The target is an RNA-binding protein from Bacteroidaceae, possibly a single domain of it. The site is a surface of helices, strands and loops that mixes aromatic and charged side chains.

Target sequence: MELSVKDRLYLPTFLPARGNFKEFNLKKEILRKIAIGDEERKTINLRENAEDKRIEWDVEKEHPLEVEFSADEMAYWKI

The binder is an antibody Fv with a heavy chain (HC) and a light chain (LC).

Starting design: VH: EVKLLESGGGLVQPGGSLKLSCAASGFTFNNFLMNWVRQAPGKGLEWIGEIAPGDGTTNYTPSLKDKFIISRDNAKNTLYLQMIKVRSEDTALYYCVRRSLLRYGGLSWGQGTLVTVSA VL: QAVVTQESALTTSPGETVTLTCRSSTGAITDGQYLNWVQEKPDHLFTGLIGGTSNRMPGVPARFSGSLIGDKAALTITGAQTEDEAIYFCALEYNLRLVFGGGTKLTVL

The predicted pose of the binder on its target:
Amino acid sequence: MELSVKDRLYLPTFLPARGNFKEFNLKKEILRKIAIGDEERKTINLRENAEDKRIEWDVEKEHPLEVEFSADEMAYWKI
Amino acid sequence: EVKLLESGGGLVQPGGSLKLSCAASGFTFNNFLMNWVRQAPGKGLEWIGEIAPGDGTTNYTPSLKDKFIISRDNAKNTLYLQMIKVRSEDTALYYCVRRSLLRYGGLSWGQGTLVTVSA
Amino acid sequence: QAVVTQESALTTSPGETVTLTCRSSTGAITDGQYLNWVQEKPDHLFTGLIGGTSNRMPGVPARFSGSLIGDKAALTITGAQTEDEAIYFCALEYNLRLVFGGGTKLTVL
């Protein structure tokens, strides 16, 4: 599936805070797959606005992430 | 069928407080980003803020962040808006809005609850 | 800092095709920004029409369609009806905020 930078910033906040061992492993793998790495953060200028703490980036510089999730990951996340 | 029902609006004096509620049904509440939007008389739409379903992360329109507190109770399928030290310019219809993540989404709206700030 | 601009008013007639547009001050509107269309009918009744730029919400008549045209998003009503007289807002997701346009008043005469 194809994810935008916006999707990758919101999706961690959609995952349950609690879970059993299997669920935490699924969460960890999902977070690893969608993480915005250091090089990408620089490219899109991902930053926190100092006045109001908003997350900002240069939308025109982003590229979609092509990512595959397992059936268990899809079921856990319900995406 | 998605249903969003706001309540708790009414007459409030300047400087007062008011807590609005939105009862949600017809969807899995815990999977959706929930929002408050308002429309003052004769004005356009103003996004107040949002709250995430998983960890409760909130974001607000910057000029409004000290005036409102958004919270949710996922066990009760309810969204809340706490209004603090209201002013006359806070007179508006307040809408509960469900926002989908991902590109399939869209905005689902309640019917609104009227808040009138008057001495 | 995004400002979303729409036509203030448009007039059409029953059976005509009309297109409303939505422009961002920050540049071209892309699919990744999840442009939404919302209809306001009299007595402040809001109904979501389009999500994700082009996806018609459940129960929305097929005459409503959304697209990208050049740098803008567009809502097209193919065969406008008198009940389509309303105010139409676009909503752009920009940097984790929802930004509304000023609304277009559509008159159907």

Numbering is sequential along each chain, not by an antibody scheme. Binder residues carry HC or LC, and unprefixed residues are the target's. All structures and effects on binding are computed by a structure prediction model, not measured.

## Round 1: HC 33, HC 59, LC 33

What comes of HC L33V/HC N59V/LC Q33N? HC L33 rests against Y10 and F14, HC N59 grazes Y10, and LC Q33 touches V59.

The variant ranks lower than the start, and the model cannot place it reliably. Shorter side chains may reach the target less well, but no single edit can be blamed.

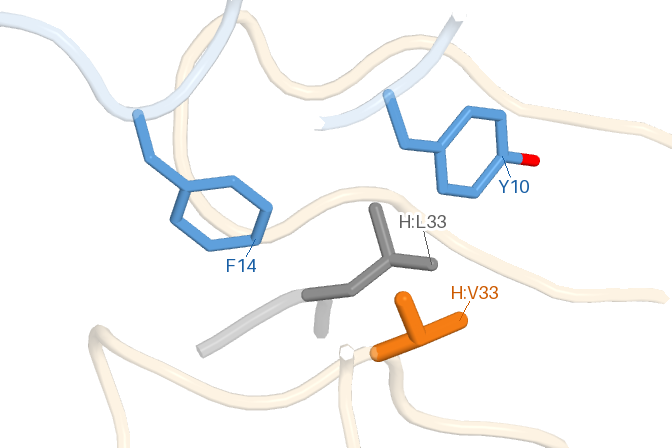
HC L33V beside Y10 and F14, with the old side chain gray, the new one orange and the target's residues blue. In every panel, a dashed line is a polar contact in that particular model; the description keeps to bonds found in a majority of the models.

## Round 2: HC 32, LC 33, LC 95

How does HC F32Y/LC Q33R/LC N95S fare? HC F32 brushes F14, LC Q33 meets V59, and LC N95 lies against E56 and W57.

This set ranks higher and becomes the best design so far. HC Y32 still only brushes F14, LC R33 grazes S4, and LC S95 leans on R54. The hydrogen bond from LC Y34 to D7 disappears, as does the contact of LC Y94 with V59, so the contacts do not explain the gain.

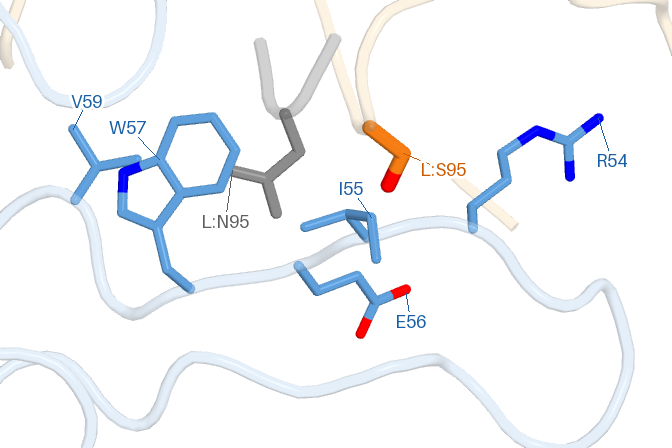
LC N95S with R54, E56 and W57.

## Round 3: HC 102, HC 103

What does HC L102F/HC R103K do in CDR-H3? HC L102 contacts D7 and W77, while HC R103 now only skims E2 and D7.

The pair is computed to be favorable and is carried forward. HC F102 keeps the leucine's partners, adds L11 and F14, and hydrogen-bonds to D7 through its backbone. HC K103 makes no lasting contact, and HC L101 leaves L11. The broad ring probably covers this greasy patch better, though it is not tested alone.

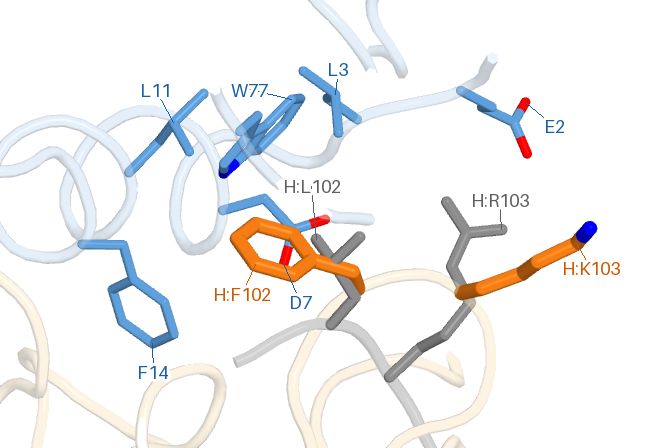
HC L102F/HC R103K near D7, L11, F14 and W77.

## Round 4: HC 54, LC 93

What follows from HC G54N/LC E93N? HC G54 shares a backbone hydrogen bond with T13, and LC E93 forms a salt bridge with K6.

The design ranks far lower, with no dependable pose. A neutral asparagine cannot balance the charge of K6, which may matter, although replacing the flexible glycine could also contribute.

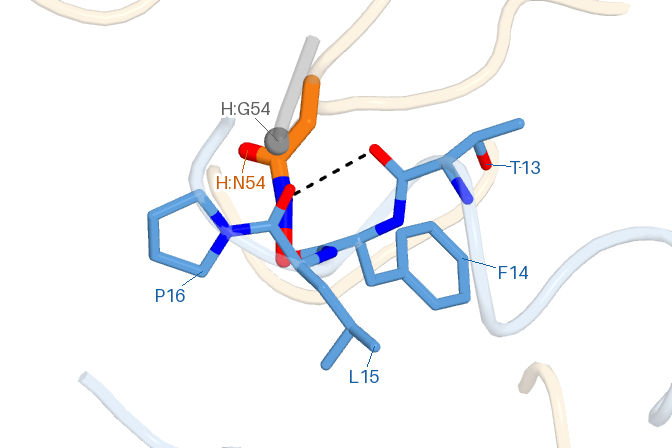
HC G54N near T13 and F14.

## Round 5: HC 52, HC 54

And HC A52P/HC G54N? HC A52 sits against T13, the backbone partner of HC G54.

This pair ranks lower and is dropped. HC P52 touches Y10 and T13, and HC N54 bonds to the T13 backbone, while HC D55 and HC T57 lose their hold there. HC N59 gains a hydrogen bond to Y10 and HC E50 a salt bridge to K6. However, HC R99 now lies near K6 too, and repulsion between the two positive charges may outweigh those gains.

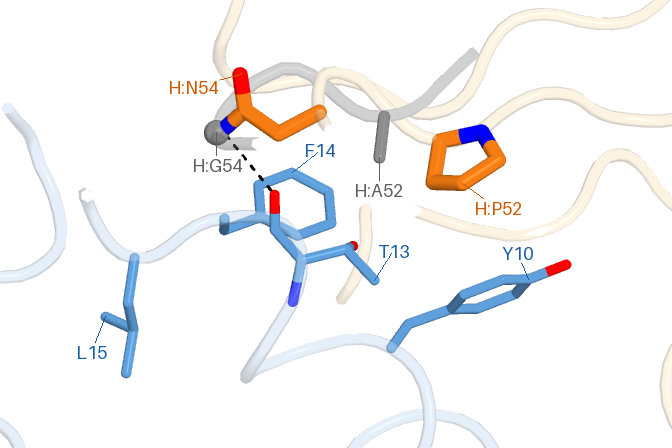
HC A52P/HC G54N beside Y10 and T13.

## Round 6: HC 55, LC 30, LC 96

Where does HC D55R/LC T30R/LC L96Q land? HC D55 bonds to T13 backbone to backbone, and LC T30 has no regular partner. LC L96 nestles against L9, Y10 and W57, its backbone bonding to Y10.

It lands far lower in the ranking, and its position on the target is uncertain. A polar glutamine may suit that hydrophobic cluster poorly, but the two new arginines cloud the reading.

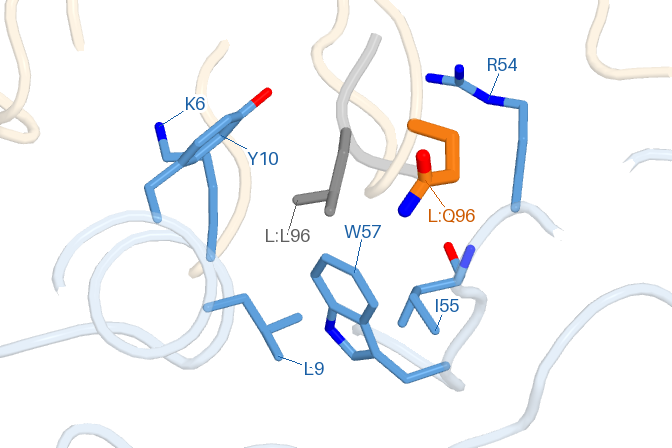
LC L96Q near L9, Y10 and W57, with the variant laid onto the earlier design's pose.

## Round 7: HC 55, LC 35, LC 96

What about HC D55G/LC L35A/LC L96V? HC D55 and LC L96 have the contacts just described, and LC L35 stays clear of the target.

The set is computed to be strongly unfavorable, again without a trustworthy pose. Valine is hydrophobic but shorter, so leucine's reach may count. Both rounds also replace HC D55, which is another possible cause.

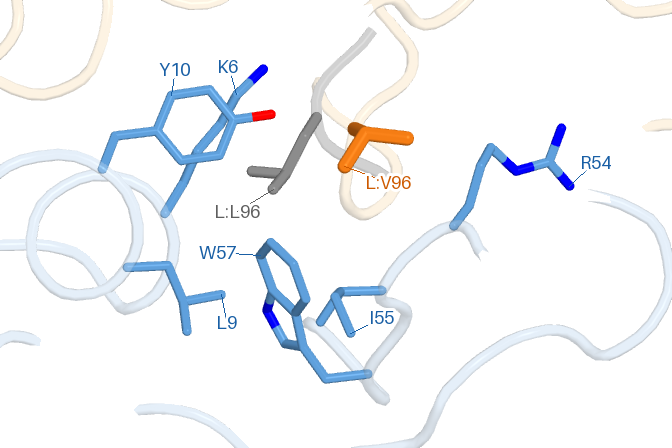
LC L96V near L9, Y10 and W57.

## Round 8: HC 57, LC 33, LC 34

How does the model judge HC T57S/LC R33W/LC Y34D? HC T57 touches T13, LC R33 now bonds to K6 through its backbone, and LC Y34 lies against K6 and V59.

It ranks the variant far lower and finds no convincing placement. Aspartate could in principle pair with K6, but it lacks the ring that covers V59, a possible cost.

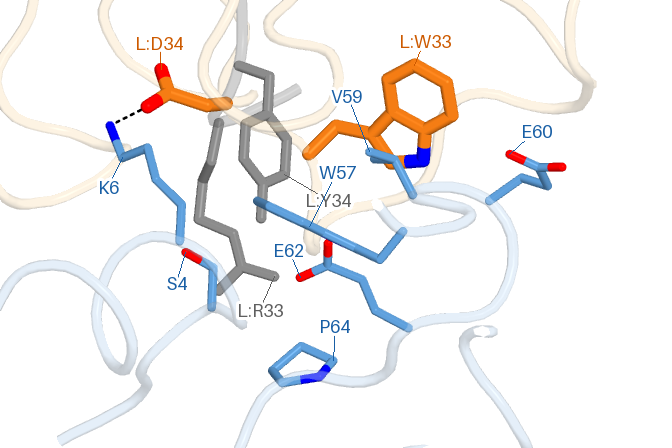
LC R33W/LC Y34D near K6 and V59.

## Round 9: HC 54, HC 55, HC 57

What happens to CDR-H2 with HC G54T/HC D55N/HC T57L? All three original residues meet T13, the first two by backbone hydrogen bonds.

The result ranks far lower, and the binding mode is unresolved. Such bonds depend on loop shape, which a branched threonine in place of glycine may distort.

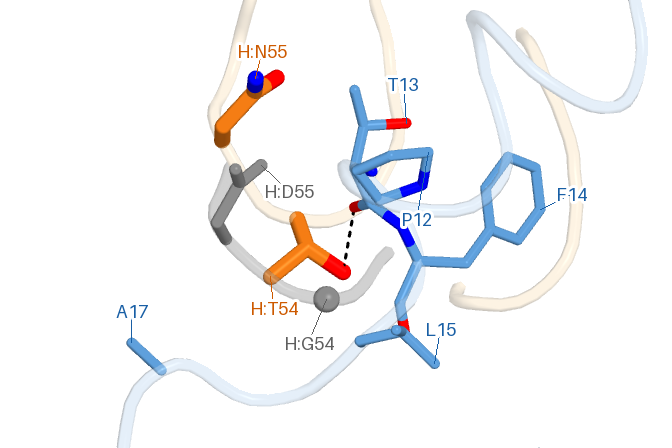
HC G54T/HC D55N around T13 and F14.

## Round 10: HC 99, LC 33, LC 95

What is the effect of HC R99K/LC R33Q/LC S95N? HC R99 touches and hydrogen-bonds to Y10, LC R33 bonds to K6, and LC S95 now bonds to the I55 backbone.

These edits are computed to be unfavorable. HC K99 keeps only the hydrogen bond. The restored LC Q33 returns to V59, and LC N95 to E56 and W57. LC Y34 gains bonds to S4 and D7, but HC F102 loses L11 and LC L96 its bond to Y10. The outcome fits round 2, though the lysine may share responsibility.

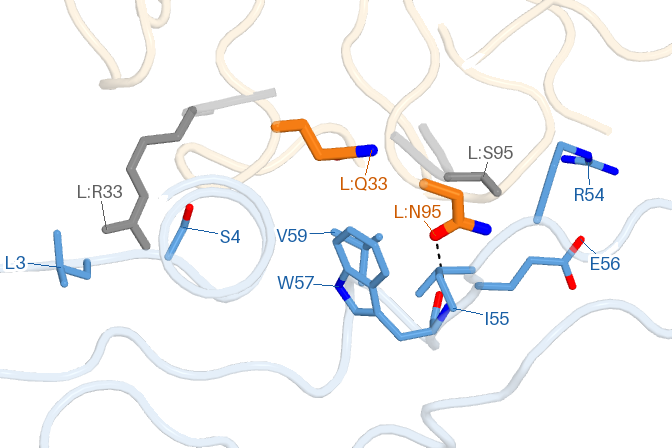
LC R33Q/LC S95N with E56, W57 and V59.

## Round 11: HC 52, HC 54, HC 99

How does HC A52P/HC G54N/HC R99E compare? HC A52 and HC G54 meet T13, and HC R99 engages Y10.

It ranks far higher, and all three edits join the best design so far. HC E99 forms a salt bridge with K6, as does HC E50. HC P52 touches Y10 and T13, HC N54 takes over the bonding to T13 as HC D55 and HC T57 withdraw, and HC N59 bonds to Y10.

Only HC R99E separates this design from round 5, so it makes the difference in this setting, probably by turning repulsion at K6 into attraction. Whether it needs the other two edits is untested.

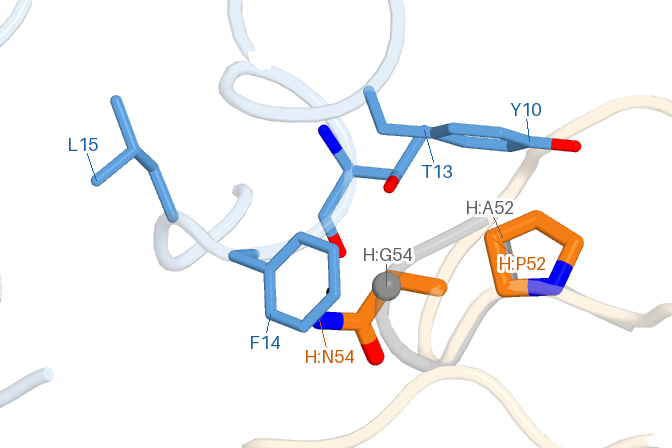
HC A52P/HC G54N beside Y10 and T13, with the old binder laid onto the new pose.

## Round 12: HC 33, HC 102, LC 97

What does HC L33V/HC F102N/LC R97D bring? HC L33 touches Y10, and HC F102 spans D7, L11, F14 and W77. LC R97 pairs with E56 but sits near the positive R54.

The ranking falls much lower. HC V33 retains Y10 and LC D97 forms a salt bridge with R54, but HC N102 scarcely reaches D7. Uncovering the hydrophobic patch is the likeliest cost, which would agree with round 3.

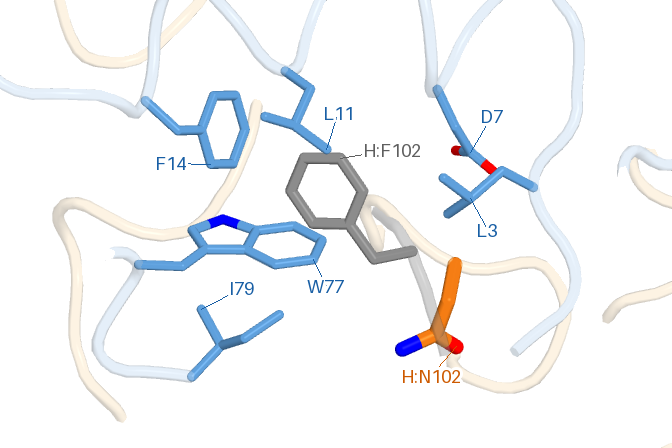
HC F102N near D7, L11, F14 and W77.

## Round 13: HC 31, HC 59, LC 94

How does HC N31R/HC N59Q/LC Y94T turn out? HC N31 skims F14, K78 and I79, and HC N59 bonds to Y10. LC Y94 now rests on V59 and bonds to E60.

The trio is computed to be strongly unfavorable. HC R31 reaches the K78 backbone and HC Q59 switches to R54, while LC T94 only grazes V59 and HC F102 loses F14. The new bonds apparently do not repay those lost at Y10 and E60.

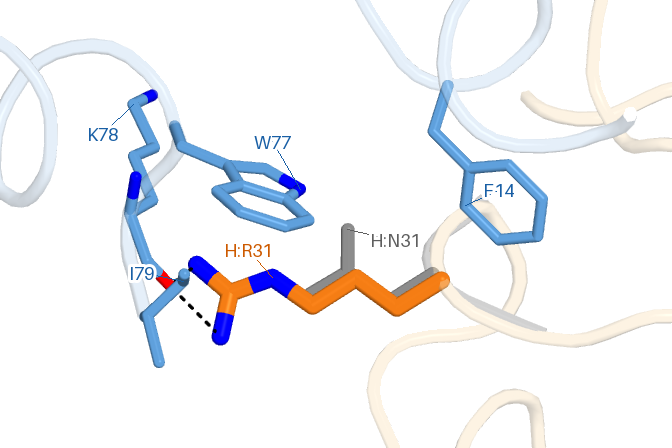
HC N31R near F14, K78 and I79.

## Round 14: HC 52, HC 55, HC 56

What becomes of HC P52E/HC D55Q/HC G56Q? HC P52 contacts Y10 and T13, while HC D55 and HC G56 just brush T13.

This variant ranks far lower. HC E52 keeps only Y10, HC Q55 touches T13, and HC Q56 finds no partner. HC N54 loses its backbone-to-backbone bond with T13, suggesting that the proline or glycine helps shape the loop.

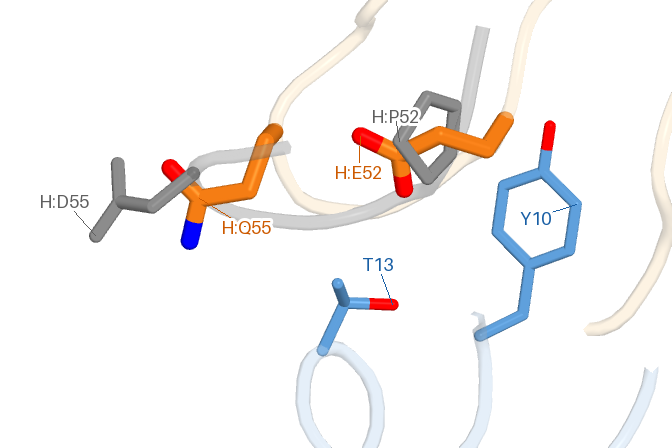
HC P52E/HC D55Q beside Y10 and T13.

## Round 15: HC 103, LC 94

And HC K103Y/LC Y94L? HC K103 has no stable contact, whereas LC Y94 engages V59 and E60.

The pair ranks far lower, leaving the pose in doubt. Leucine has no hydroxyl to offer E60, though a new ring at HC 103 might also disturb CDR-H3.

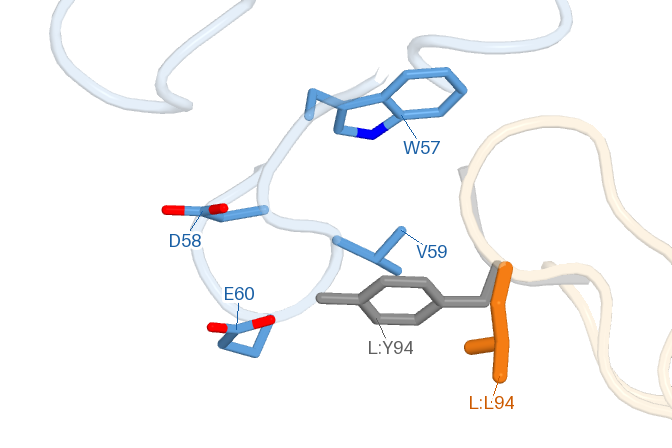
LC Y94L near V59 and E60.

## Round 16: HC 33, HC 54, LC 34

What results from HC L33F/HC N54F/LC Y34A? HC L33 touches Y10, and HC N54 bonds to T13. LC Y34 now contacts S4, K6, V59 and E62, bonding to E62 and the K6 backbone.

The combination is computed to be strongly unfavorable. The binder shifts, with both new phenylalanines against Y10 and HC F33 also meeting K6. HC E50 and HC P52 lose Y10, and LC A34 touches nothing consistently. Crowding at Y10 and the missing tyrosine are both plausible causes.

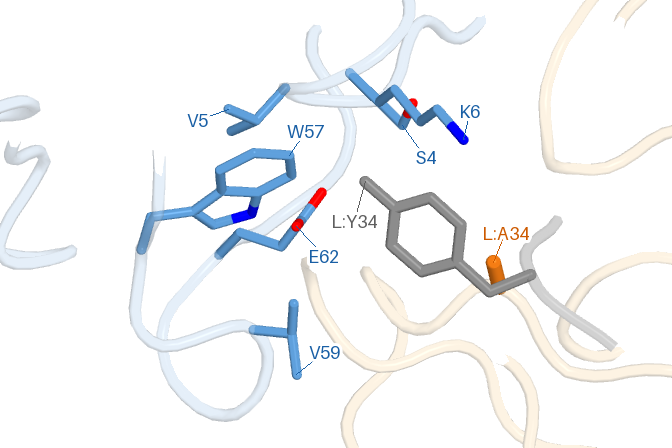
LC Y34A near S4, K6, V59 and E62.

## Round 17: HC 53, HC 99, LC 94

Where does HC P53L/HC E99S/LC Y94W stand? HC P53 rests on F14, HC E99 pairs with K6, and LC Y94 meets V59 and E60.

It ranks far lower. HC L53 keeps F14 and LC W94 keeps V59, but the E60 bond is gone, HC S99 loses K6, and HC N54 gives up its backbone-to-backbone bond with T13. The missing salt bridge probably contributes, in keeping with round 11.

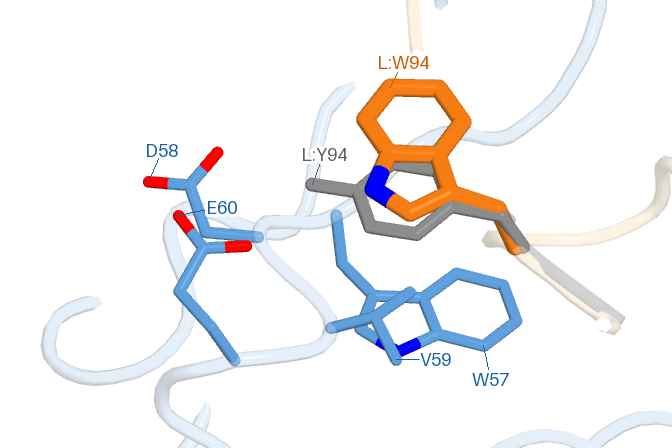
LC Y94W near V59 and E60.

## The resulting design

The best design overall comes from round 11. It carries HC F32Y/A52P/G54N/R99E/L102F/R103K and LC Q33R/N95S, ranks far higher than the start, and has a confidently predicted interface.

Final design: VH: EVKLLESGGGLVQPGGSLKLSCAASGFTFNNYLMNWVRQAPGKGLEWIGEIPPNDGTTNYTPSLKDKFIISRDNAKNTLYLQMIKVRSEDTALYYCVRESLFKYGGLSWGQGTLVTVSA VL: QAVVTQESALTTSPGETVTLTCRSSTGAITDGRYLNWVQEKPDHLFTGLIGGTSNRMPGVPARFSGSLIGDKAALTITGAQTEDEAIYFCALEYSLRLVFGGGTKLTVL

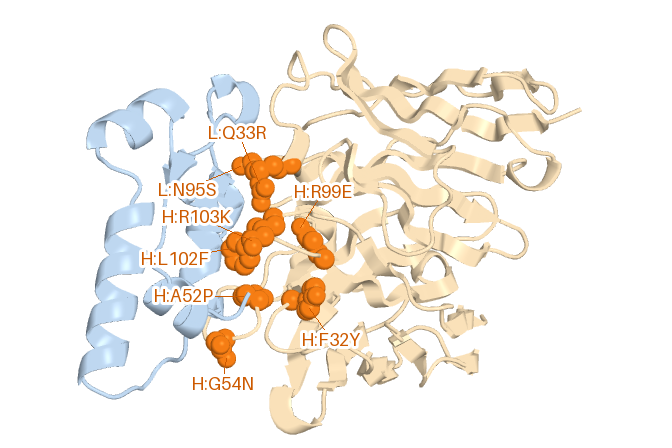
The whole final complex, with the target pale blue, the binder pale orange and the side chains that differ from the start as orange spheres.

## What the target wants

The predictions favor negative charge around K6, supplied by HC E50, HC E99 and LC E93. The evidence is clearest at HC 99, the one position isolated by a comparison.

They also favor hydrophobic cover: phenylalanine at HC 102 for L11, F14 and W77, and leucines at HC 101 and LC 96 around Y10. HC E50 and HC N59 give Y10 hydrogen bonds, while CDR-H2, with HC P52, HC P53 and HC N54, fits against T13 and F14. Tyrosines at LC 34 and LC 94 both cover V59, and bond to E62 and E60 respectively.

The predictions argue against positive charge beside K6, small or polar replacements at HC 102 and LC 96, losing either tyrosine, and added bulk that displaces CDR-H2. Most of these warnings rest on edits made together, so they are less certain for any one position.